User: The target is a bacterial DUF3368 domain-containing protein: MIVVSDTSPISNLFVIGKLELLRDVYQQIIVPQAVFNELMKLQAFGYDVRQIGDLDWITVRKPTNLKQVLLLQMSLDAGESEAIVLSQEIHADLLLIDERAGAKKARELGLKTIGLLGVLVKAKELNLIVSLKPILHDLETKAGFWLSTKLKKEVLDFVGESL
The starting binder is a nanobody, numbered sequentially: EVQLLESGGGLVQPGGSLRLSCAASGRTDSISAMAWFRQAPGKERELVSEISSGGSTNYADSVKGRFTISRDNSKNTLYLQMNSLKPEDTAVYYCNAAISSRFWQDNYWGQGTLVTVSS

Here is the predicted structure of the unmutated complex.
């Protein structure tokens, strides 16, 4: 299974100390160079981002079709644009992406996408986490990944937990 | 695709009042919820209040009865009326807009407005 990730799923899990969930669910993750560069910016907030580059289950790659990257950058950021182009080039089975515009464009181009909440639901279904509720709390308070009350209830109900 | 601009912060004495505003622009018709957060120095960001597109509200216990969240859909503006302010309300206040679907939420943040409550 070939999995490419945009910035947000990685940075959010990294900030709450749960990055290893991506390895546990997917075993190997490929990130575009632009995404890696964005992740390195977490150094300015005191995170030791060198860890990410040292993980043997995260591979950094640069897409070769730079013309397509530039075309997508007319409406998407660099990380999203490289993630979509790289996914096409290597025939990725899944693209981890949280941003609505990027996810929509990826699906229009025939890519299969999943967001961070879907990854967490998968991890719970695989019994890789005991409870989703404290993870959602940490995402809100530490990563700024807030969930409206309605969405939080829907996700927790789906996995058999209560709000 | 949503831009948020907060205003209305400032210096106020304990017991005073302020009204924060957050003007939303861009894809505002897709917003499913809006919220106010605050972050005091050295503390984690915390939810102050949220309002759904249907008008349901929720408040942190620390502000219940003192703060009121409201939304003017015609102006795409979120408000936080803050009464009976205390020194512990001192923080940078952030506006958030959420666009949600099943297992999916995009969050958009303003740059924040500083509220200082001191004599």
């Amino acid at each position: 299974m070939i999995v490419v990730s945009d910035t947000s799923p990685i940075s959010n899990l990294f900030v709450i100390g749960k990055l290893e969930l991506l390895r546990d669910v997917y075993q190997q993750i490929i990130v575009p160079q632009a995404v890696f560069n964005e992740l390195m910016k977490l150094q300015a907030f005191g995170y030791d981002v060198r860890q990410i580059g040292d993980l043997d289950w995260i591979t950094v790659r640069k897409p070769t079709n730079l013309k397509q990257v530039l075309l997508l950058q007319m409406s998407l950021d660099a990380g999203e644009s490289e993630a979509i182009v790289l996914s096409q080039e290597i025939h990725a089975d899944l693209l981890l992406i949280d941003e609505r515009a990027g996810a929509k464009k990826a699906r229009e181009l025939g890519l299969k996408t999943i967001g961070l909440l879907g990854v967490l639901v998968k991890a719970k279904e695989l019994n890789l986490i005991v409870s989703l509720k404290p993870i959602l709390h940490d995402l809100e308070t530490k990563a700024g990944f807030w969930l409206s009350t309605k969405l939080k209830k829907e996700v927790l109900d789906f996995v058999g937990e209560s709000l | 695709e949503v831009q948020l601009l907060e205003s209305g912060g400032g210096l106020v004495q304990p017991g005073g009042s302020l009204r924060l505003s957050c003007a939303a622009s861009g894809r505002t018709d897709s917003i499913s919820a809006m919220a106010w957060f605050r972050q005091a120095p050295g503390k984690e960001r915390e939810l102050v209040s949220e309002i759904s597109s249907g008008g349901s509200t929720n408040y942190a216990d620390s502000v219940k009865g003192r703060f009121t969240i409201s939304r003017d859909n015609s102006k795409n503006t979120l408000y936080l009326q803050m009464n009976s302010l205390k020194p512990e309300d001192t923080a940078v206040y952030y506006c958030n807009a959420a666009i949600s679907s099943r297992f999916w939420q995009d969050n958009y943040w303003g740059q924040g407005t500083l509220v200082t409550v001191s004599s």

Expert: All structures and binding outcomes here are computed predictions, not measurements.

User: Quick sanity check on binder Ala33 to Val with Ile99 to Val: gain, loss, or wash?

Expert: A predicted loss. Ala33 grazes target Trp146 and Ser148, while Val33 packs against Ser148. Val99 sits more firmly against target Arg100 than Ile99 does. These contacts don't explain the decline, and the starting design remains the reference.

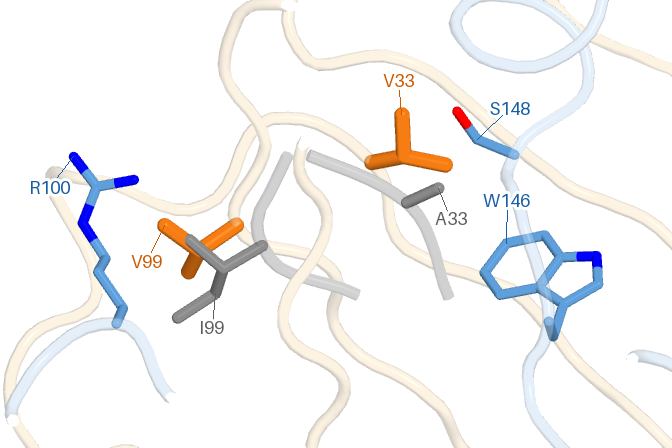
Ala33 to Val and Ile99 to Val, with old side chains gray, new ones orange, and target Arg100, Trp146 and Ser148 blue. Throughout, dashed lines are the polar contacts of just the one model drawn; only those that persist from model to model count as bonds in the text.

User: So if I introduce Arg102 to Val and Phe103 to Leu in CDR3, does binding go down?

Expert: Yes, predicted binding drops. Val102 loses arginine's faint touch on target Phe158. Leu103 keeps target Val155 and reaches Val121, but gives up Phe158, so lost aromatic packing may contribute.

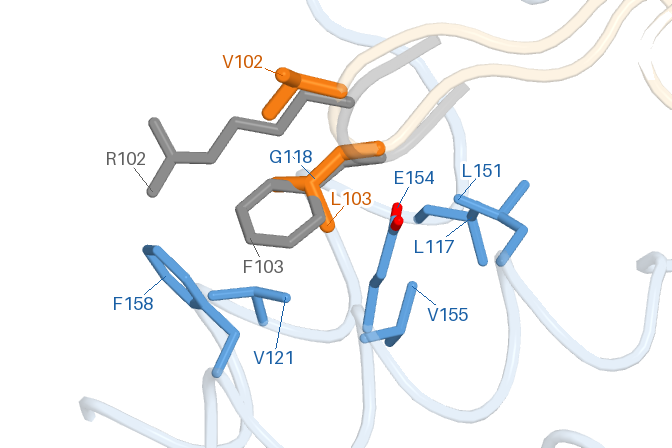
Phe103 to Leu and Arg102 to Val near target Val121, Val155 and Phe158.

User: Rank Ala33 to Ser, Glu50 to Tyr and Asp106 to Ile against the reference: which binds more strongly?

Expert: The reference is predicted to bind far more strongly, and the variant has no reliable pose. In the reference, Glu50 in CDR2 hydrogen-bonds to target Thr149, and Asp106 forms a salt bridge with target Arg100. Removing both carboxylates could be costly, though neither is tested alone.

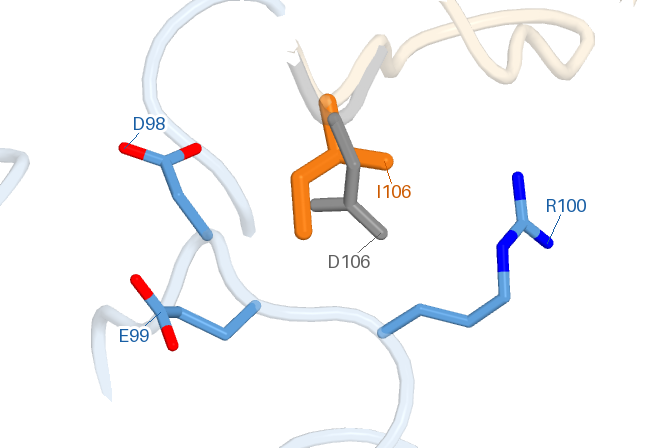
Asp106 to Ile, overlaid on the reference pose, near target Asp98, Glu99 and Arg100.

User: Could Trp104 to Phe with Gln105 to Asn give the binder a tighter hold?

Expert: Yes, a much tighter predicted hold, making this the new reference. Phe104 keeps target Asp98, Arg100 and Ala103 but releases Glu99 and Gly115. Like glutamine, Asn105 bonds to target Trp146's backbone and packs against Leu147, but it trades Ser148 and Leu151 for Phe145 and a backbone hydrogen bond to Asp98.

Binder Phe103 moves to target Arg107, and binder Asp106 loses its salt bridge. The smaller pair may let CDR3 settle better.

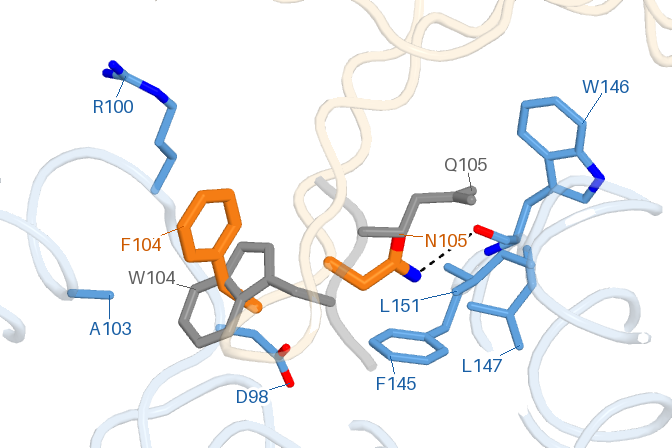
Trp104 to Phe and Gln105 to Asn near target Asp98, Arg100, Phe145 and Trp146.

User: State whether Phe104 to Trp, Asn105 to His and Asp106 to Glu are favourable or unfavourable together.

Expert: Favourable in the prediction, so this becomes the reference. Trp104 exchanges target Asp98 for Lys104. His105 retains hydrogen bonds to target Asp98 and Trp146 and adds Leu117 to its packing, so its ring plausibly fills this hydrophobic spot better. Glu106 keeps aspartate's contacts with target Glu99 and Arg100, and binder Ser30 gains a hydrogen bond to that arginine.

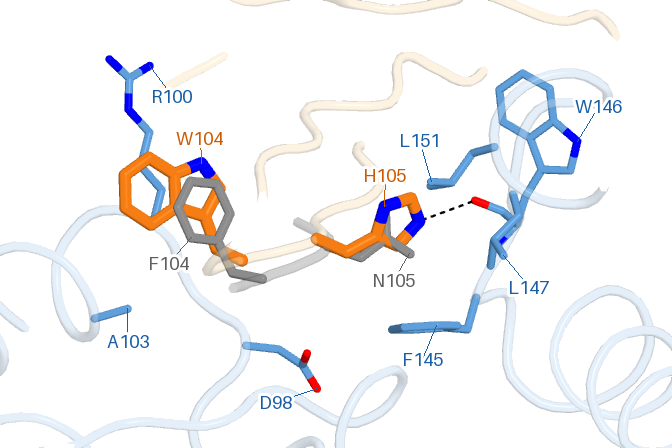
Asn105 to His and Phe104 to Trp near target Asp98, Arg100, Phe145 and Leu147.

User: Gain, loss, or wash for Ser101 to Ala, His105 to Gln and Glu106 to Asp?

Expert: A large predicted loss. Ala101 only brushes target Leu151, where serine has no lasting contact. Gln105 returns to target Ser148 and Leu151, abandoning Asp98, Leu117 and Phe145, while Asp106 loses target Glu99. Asp106 also appears in an improved variant, which makes position 105 the likelier cause.

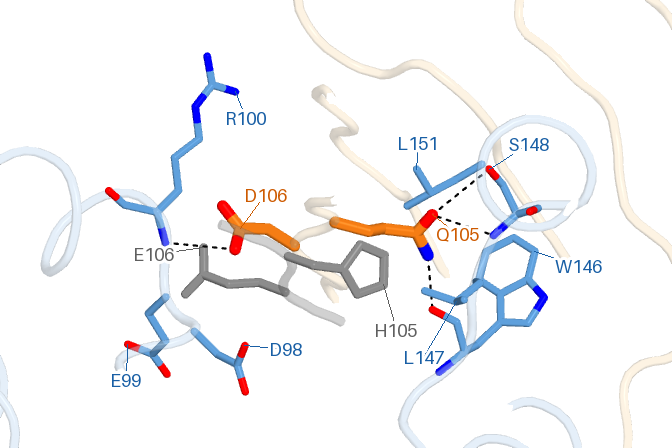
His105 to Gln and Glu106 to Asp near target Asp98, Arg100, Ser148 and Leu151.

User: If I introduce Ala98 to Leu and Asn107 to Gln, does binding go down?

Expert: Yes, predicted binding falls sharply. Leu98 keeps alanine's contact with target Trp146 and adds Ser148. Asn107 packs against target Phe145 and Trp146 and bonds to the latter's backbone, whereas Gln107 bonds only to Gly144's backbone. The longer amide may overshoot.

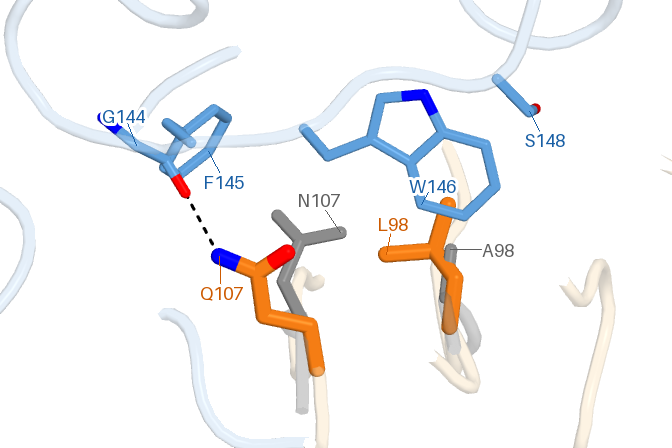
Asn107 to Gln and Ala98 to Leu near target Gly144, Phe145, Trp146 and Ser148.

User: Which binds more strongly, the reference or a variant with Arg27 to Pro, Ala35 to Glu and Asn96 to Asp?

Expert: The reference, by a wide predicted margin; the variant cannot be placed confidently. Proline removes a positive charge near target Arg100, but Ala35 and Asn96 both lie against target Trp146. Burying carboxylates beside that ring is probably expensive.

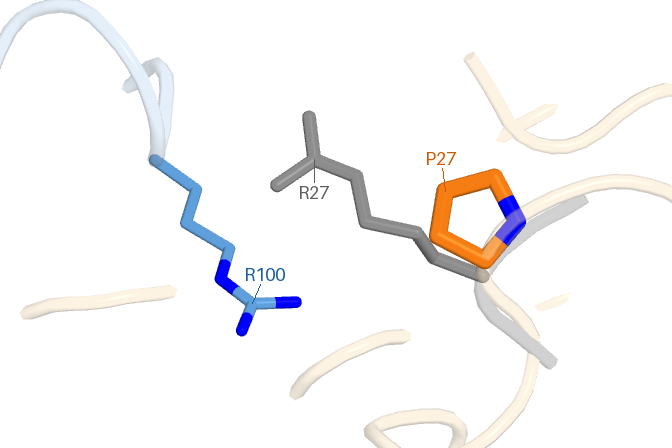
Arg27 to Pro, overlaid on the reference pose, near target Arg100.

User: Could Asn96 to Gln, Ile99 to Leu and Ser100 to Ala tighten the hold?

Expert: No, the modelled hold is much looser. Gln96 still meets target Trp146, Leu99 loses a marginal touch on target Arg100, and Ala100 grazes target Leu151 as serine does. These small differences explain little, though binder Trp104 and His105 also lose target Lys104 and Leu117, respectively.

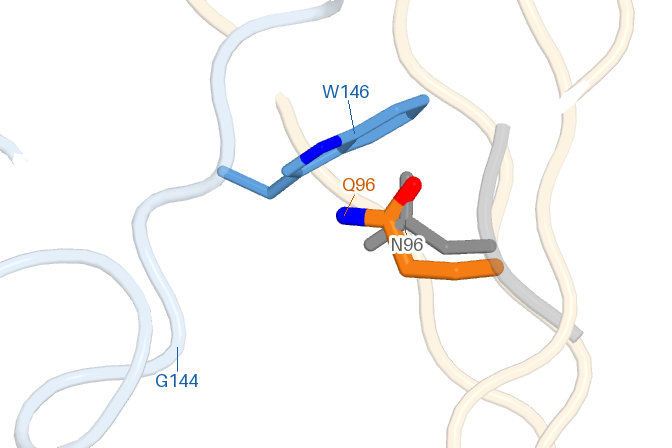
Asn96 to Gln near target Gly144 and Trp146.

User: Are Ser30 to Gly, Glu50 to Ser and Glu106 to Tyr favourable or unfavourable?

Expert: Strongly unfavourable as predicted, with no trustworthy pose. In the reference, Ser30 and Glu106 hydrogen-bond to target Arg100, and Glu50 to target Thr149. Glycine has no hydroxyl, serine has less reach than glutamate, and tyrosine is bulky, so several polar anchors may fail together.

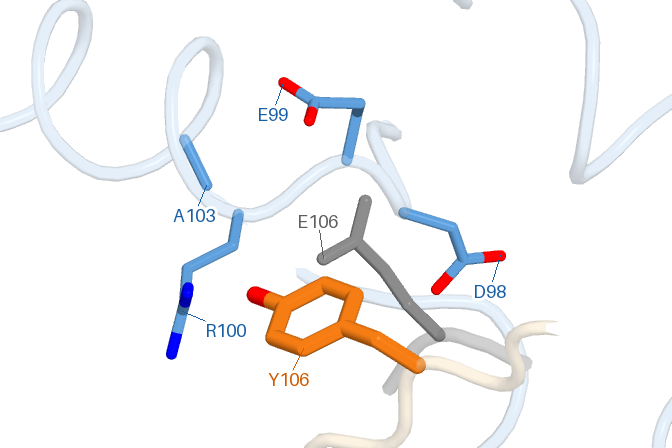
Glu106 to Tyr near target Asp98, Glu99, Arg100 and Ala103.

User: Quick check on Asn58 to Gly with Ile99 to Trp: gain, loss, or wash?

Expert: A large computed loss. Gly58 gives up a light contact with target Thr149. Trp99 packs against target Arg100, which isoleucine only skims, but binder Trp104 loses that arginine and target Lys104. The added ring may displace its neighbours in CDR3.

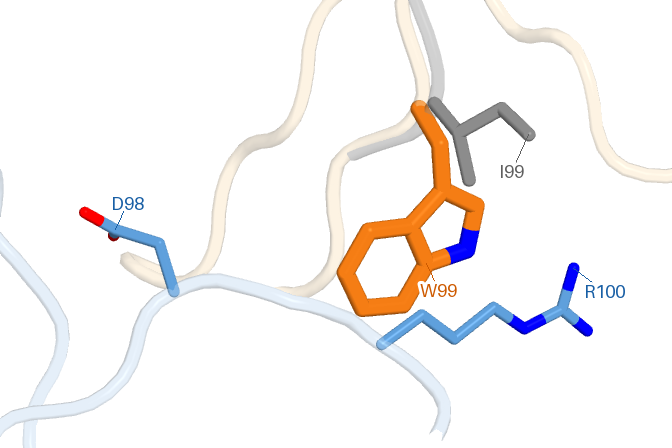
Ile99 to Trp near target Asp98 and Arg100.

User: With Ile99 to Pro, Phe103 to Trp and Asn107 to Ile, does binding go down?

Expert: Yes, steeply in the prediction, and the pose is uncertain. Isoleucine cannot reproduce Asn107's side-chain hydrogen bonding at target Trp146. Proline may also distort CDR3, and tryptophan puts a larger ring where Phe103 meets target Arg107.

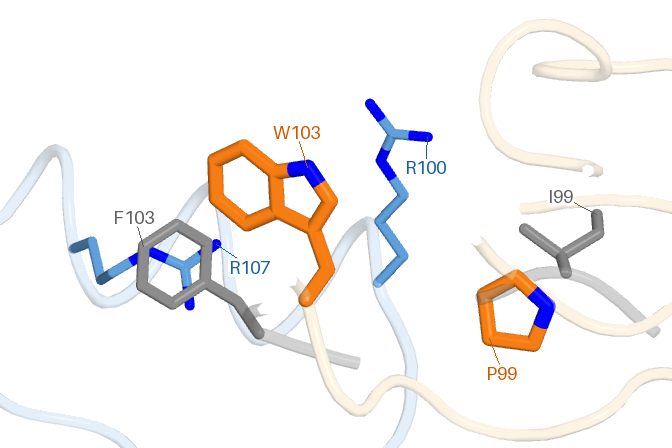
Phe103 to Trp and Ile99 to Pro near target Arg100 and Arg107.

User: Rank Arg27 to Tyr with Phe103 to Gln against the reference.

Expert: Their predicted binding looks equivalent, so the reference stays. Tyr27 replaces a like-charge encounter with packing against target Arg100. That arginine gains a salt bridge to binder Glu1 but loses its bond to binder Ser30. Gln103 meets target Arg107 as phenylalanine does, suggesting a ring is optional here.

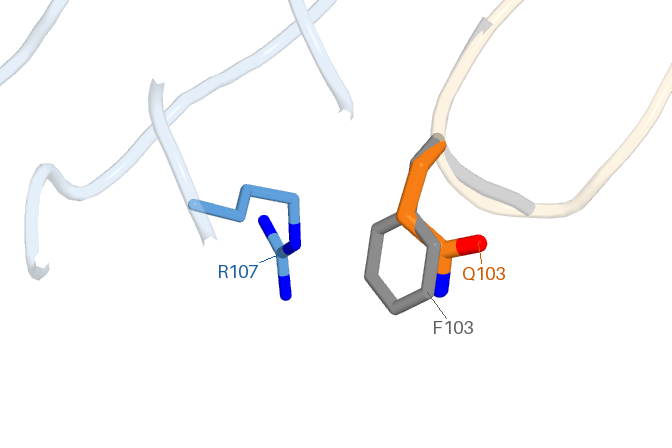
Phe103 to Gln beside target Arg107.

User: Could Ser30 to Lys and Ala35 to Arg in CDR1 give a tighter hold?

Expert: No, the expected hold is far looser, without a dependable pose. Lysine would bring positive charge to where serine bonds with target Arg100, and arginine probably crowds the space alanine occupies against target Trp146.

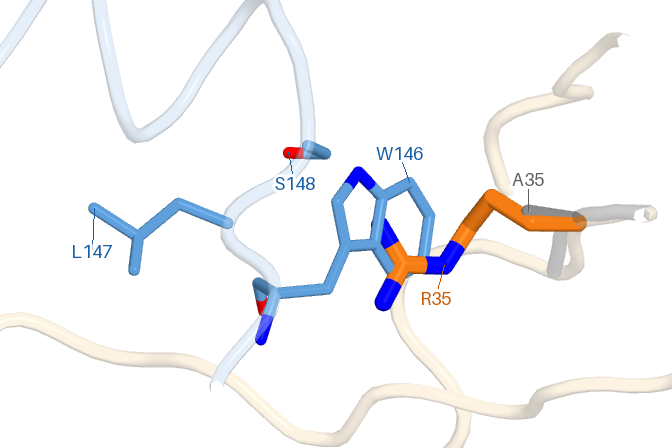
Ala35 to Arg, overlaid on the reference pose, near target Trp146, Leu147 and Ser148.

User: State whether Ser30 to Gly, Trp104 to Phe and His105 to Asn are favourable or unfavourable.

Expert: Strongly unfavourable in the model. The pose shifts, and Gly30 loses the bond to target Arg100. Phe104 leaves target Arg100, Ala103 and Lys104 for Leu117, Gly118, Leu151 and Val155. Asn105 still bonds to target Asp98 but trades Leu117 and the Phe145 to Leu147 stretch for Ala103 and Thr113. This pair does well alongside binder Ser30 and Asp106, so its effect seems to depend on context.

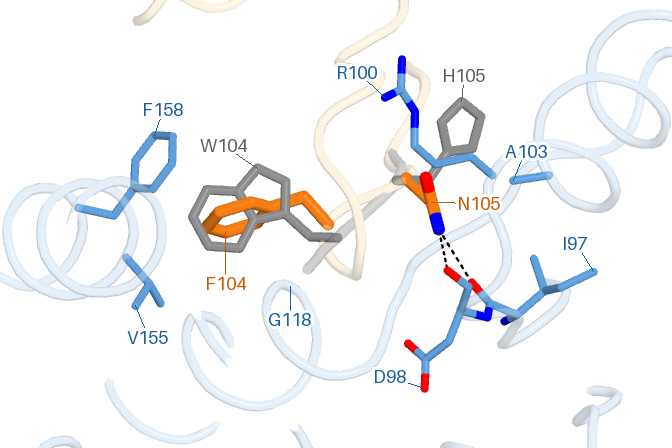
His105 to Asn and Trp104 to Phe, with the reference overlaid on the new pose, near target Asp98, Ala103 and Val155.

User: Which design comes out best, and what does this target want?

Expert: The standing reference, predicted to bind far better than the start, carries just Gln105 to His and Asp106 to Glu: EVQLLESGGGLVQPGGSLRLSCAASGRTDSISAMAWFRQAPGKERELVSEISSGGSTNYADSVKGRFTISRDNSKNTLYLQMNSLKPEDTAVYYCNAAISSRFWHENYWGQGTLVTVSS

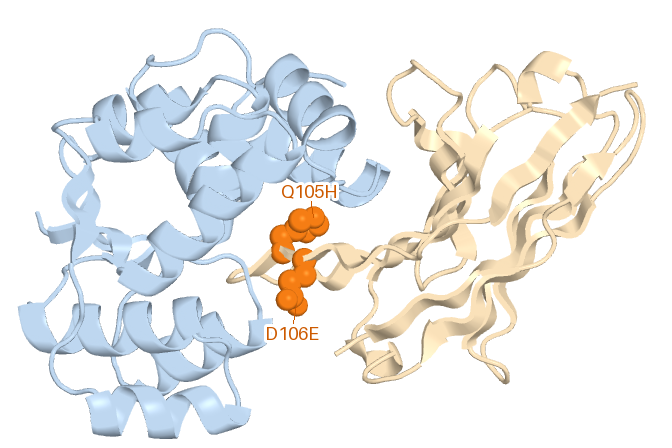
The final complex, with target pale blue, binder pale orange, and the substituted side chains as orange spheres.

The predictions favour surrounding target Trp146 with compact, uncharged binder residues: alanines at 33, 35 and 98, and asparagines at 96 and 107, alongside Phe37. Binder His105 appears central, linking the backbones of target Asp98 and Trp146 while packing against Leu117, Phe145 and Leu147.

They also favour binder Glu50 at target Thr149, and binder Ser30, an aromatic residue at 104 and an acidic one at 106 around target Arg100. Binder positions 27 and 103 seem more tolerant.

Substitutions come in groups, so individual roles remain inferences. The predictions argue against adding charge or bulk beside target Trp146, replacing binder Asn107 or Ile99, and stripping away the polar anchors.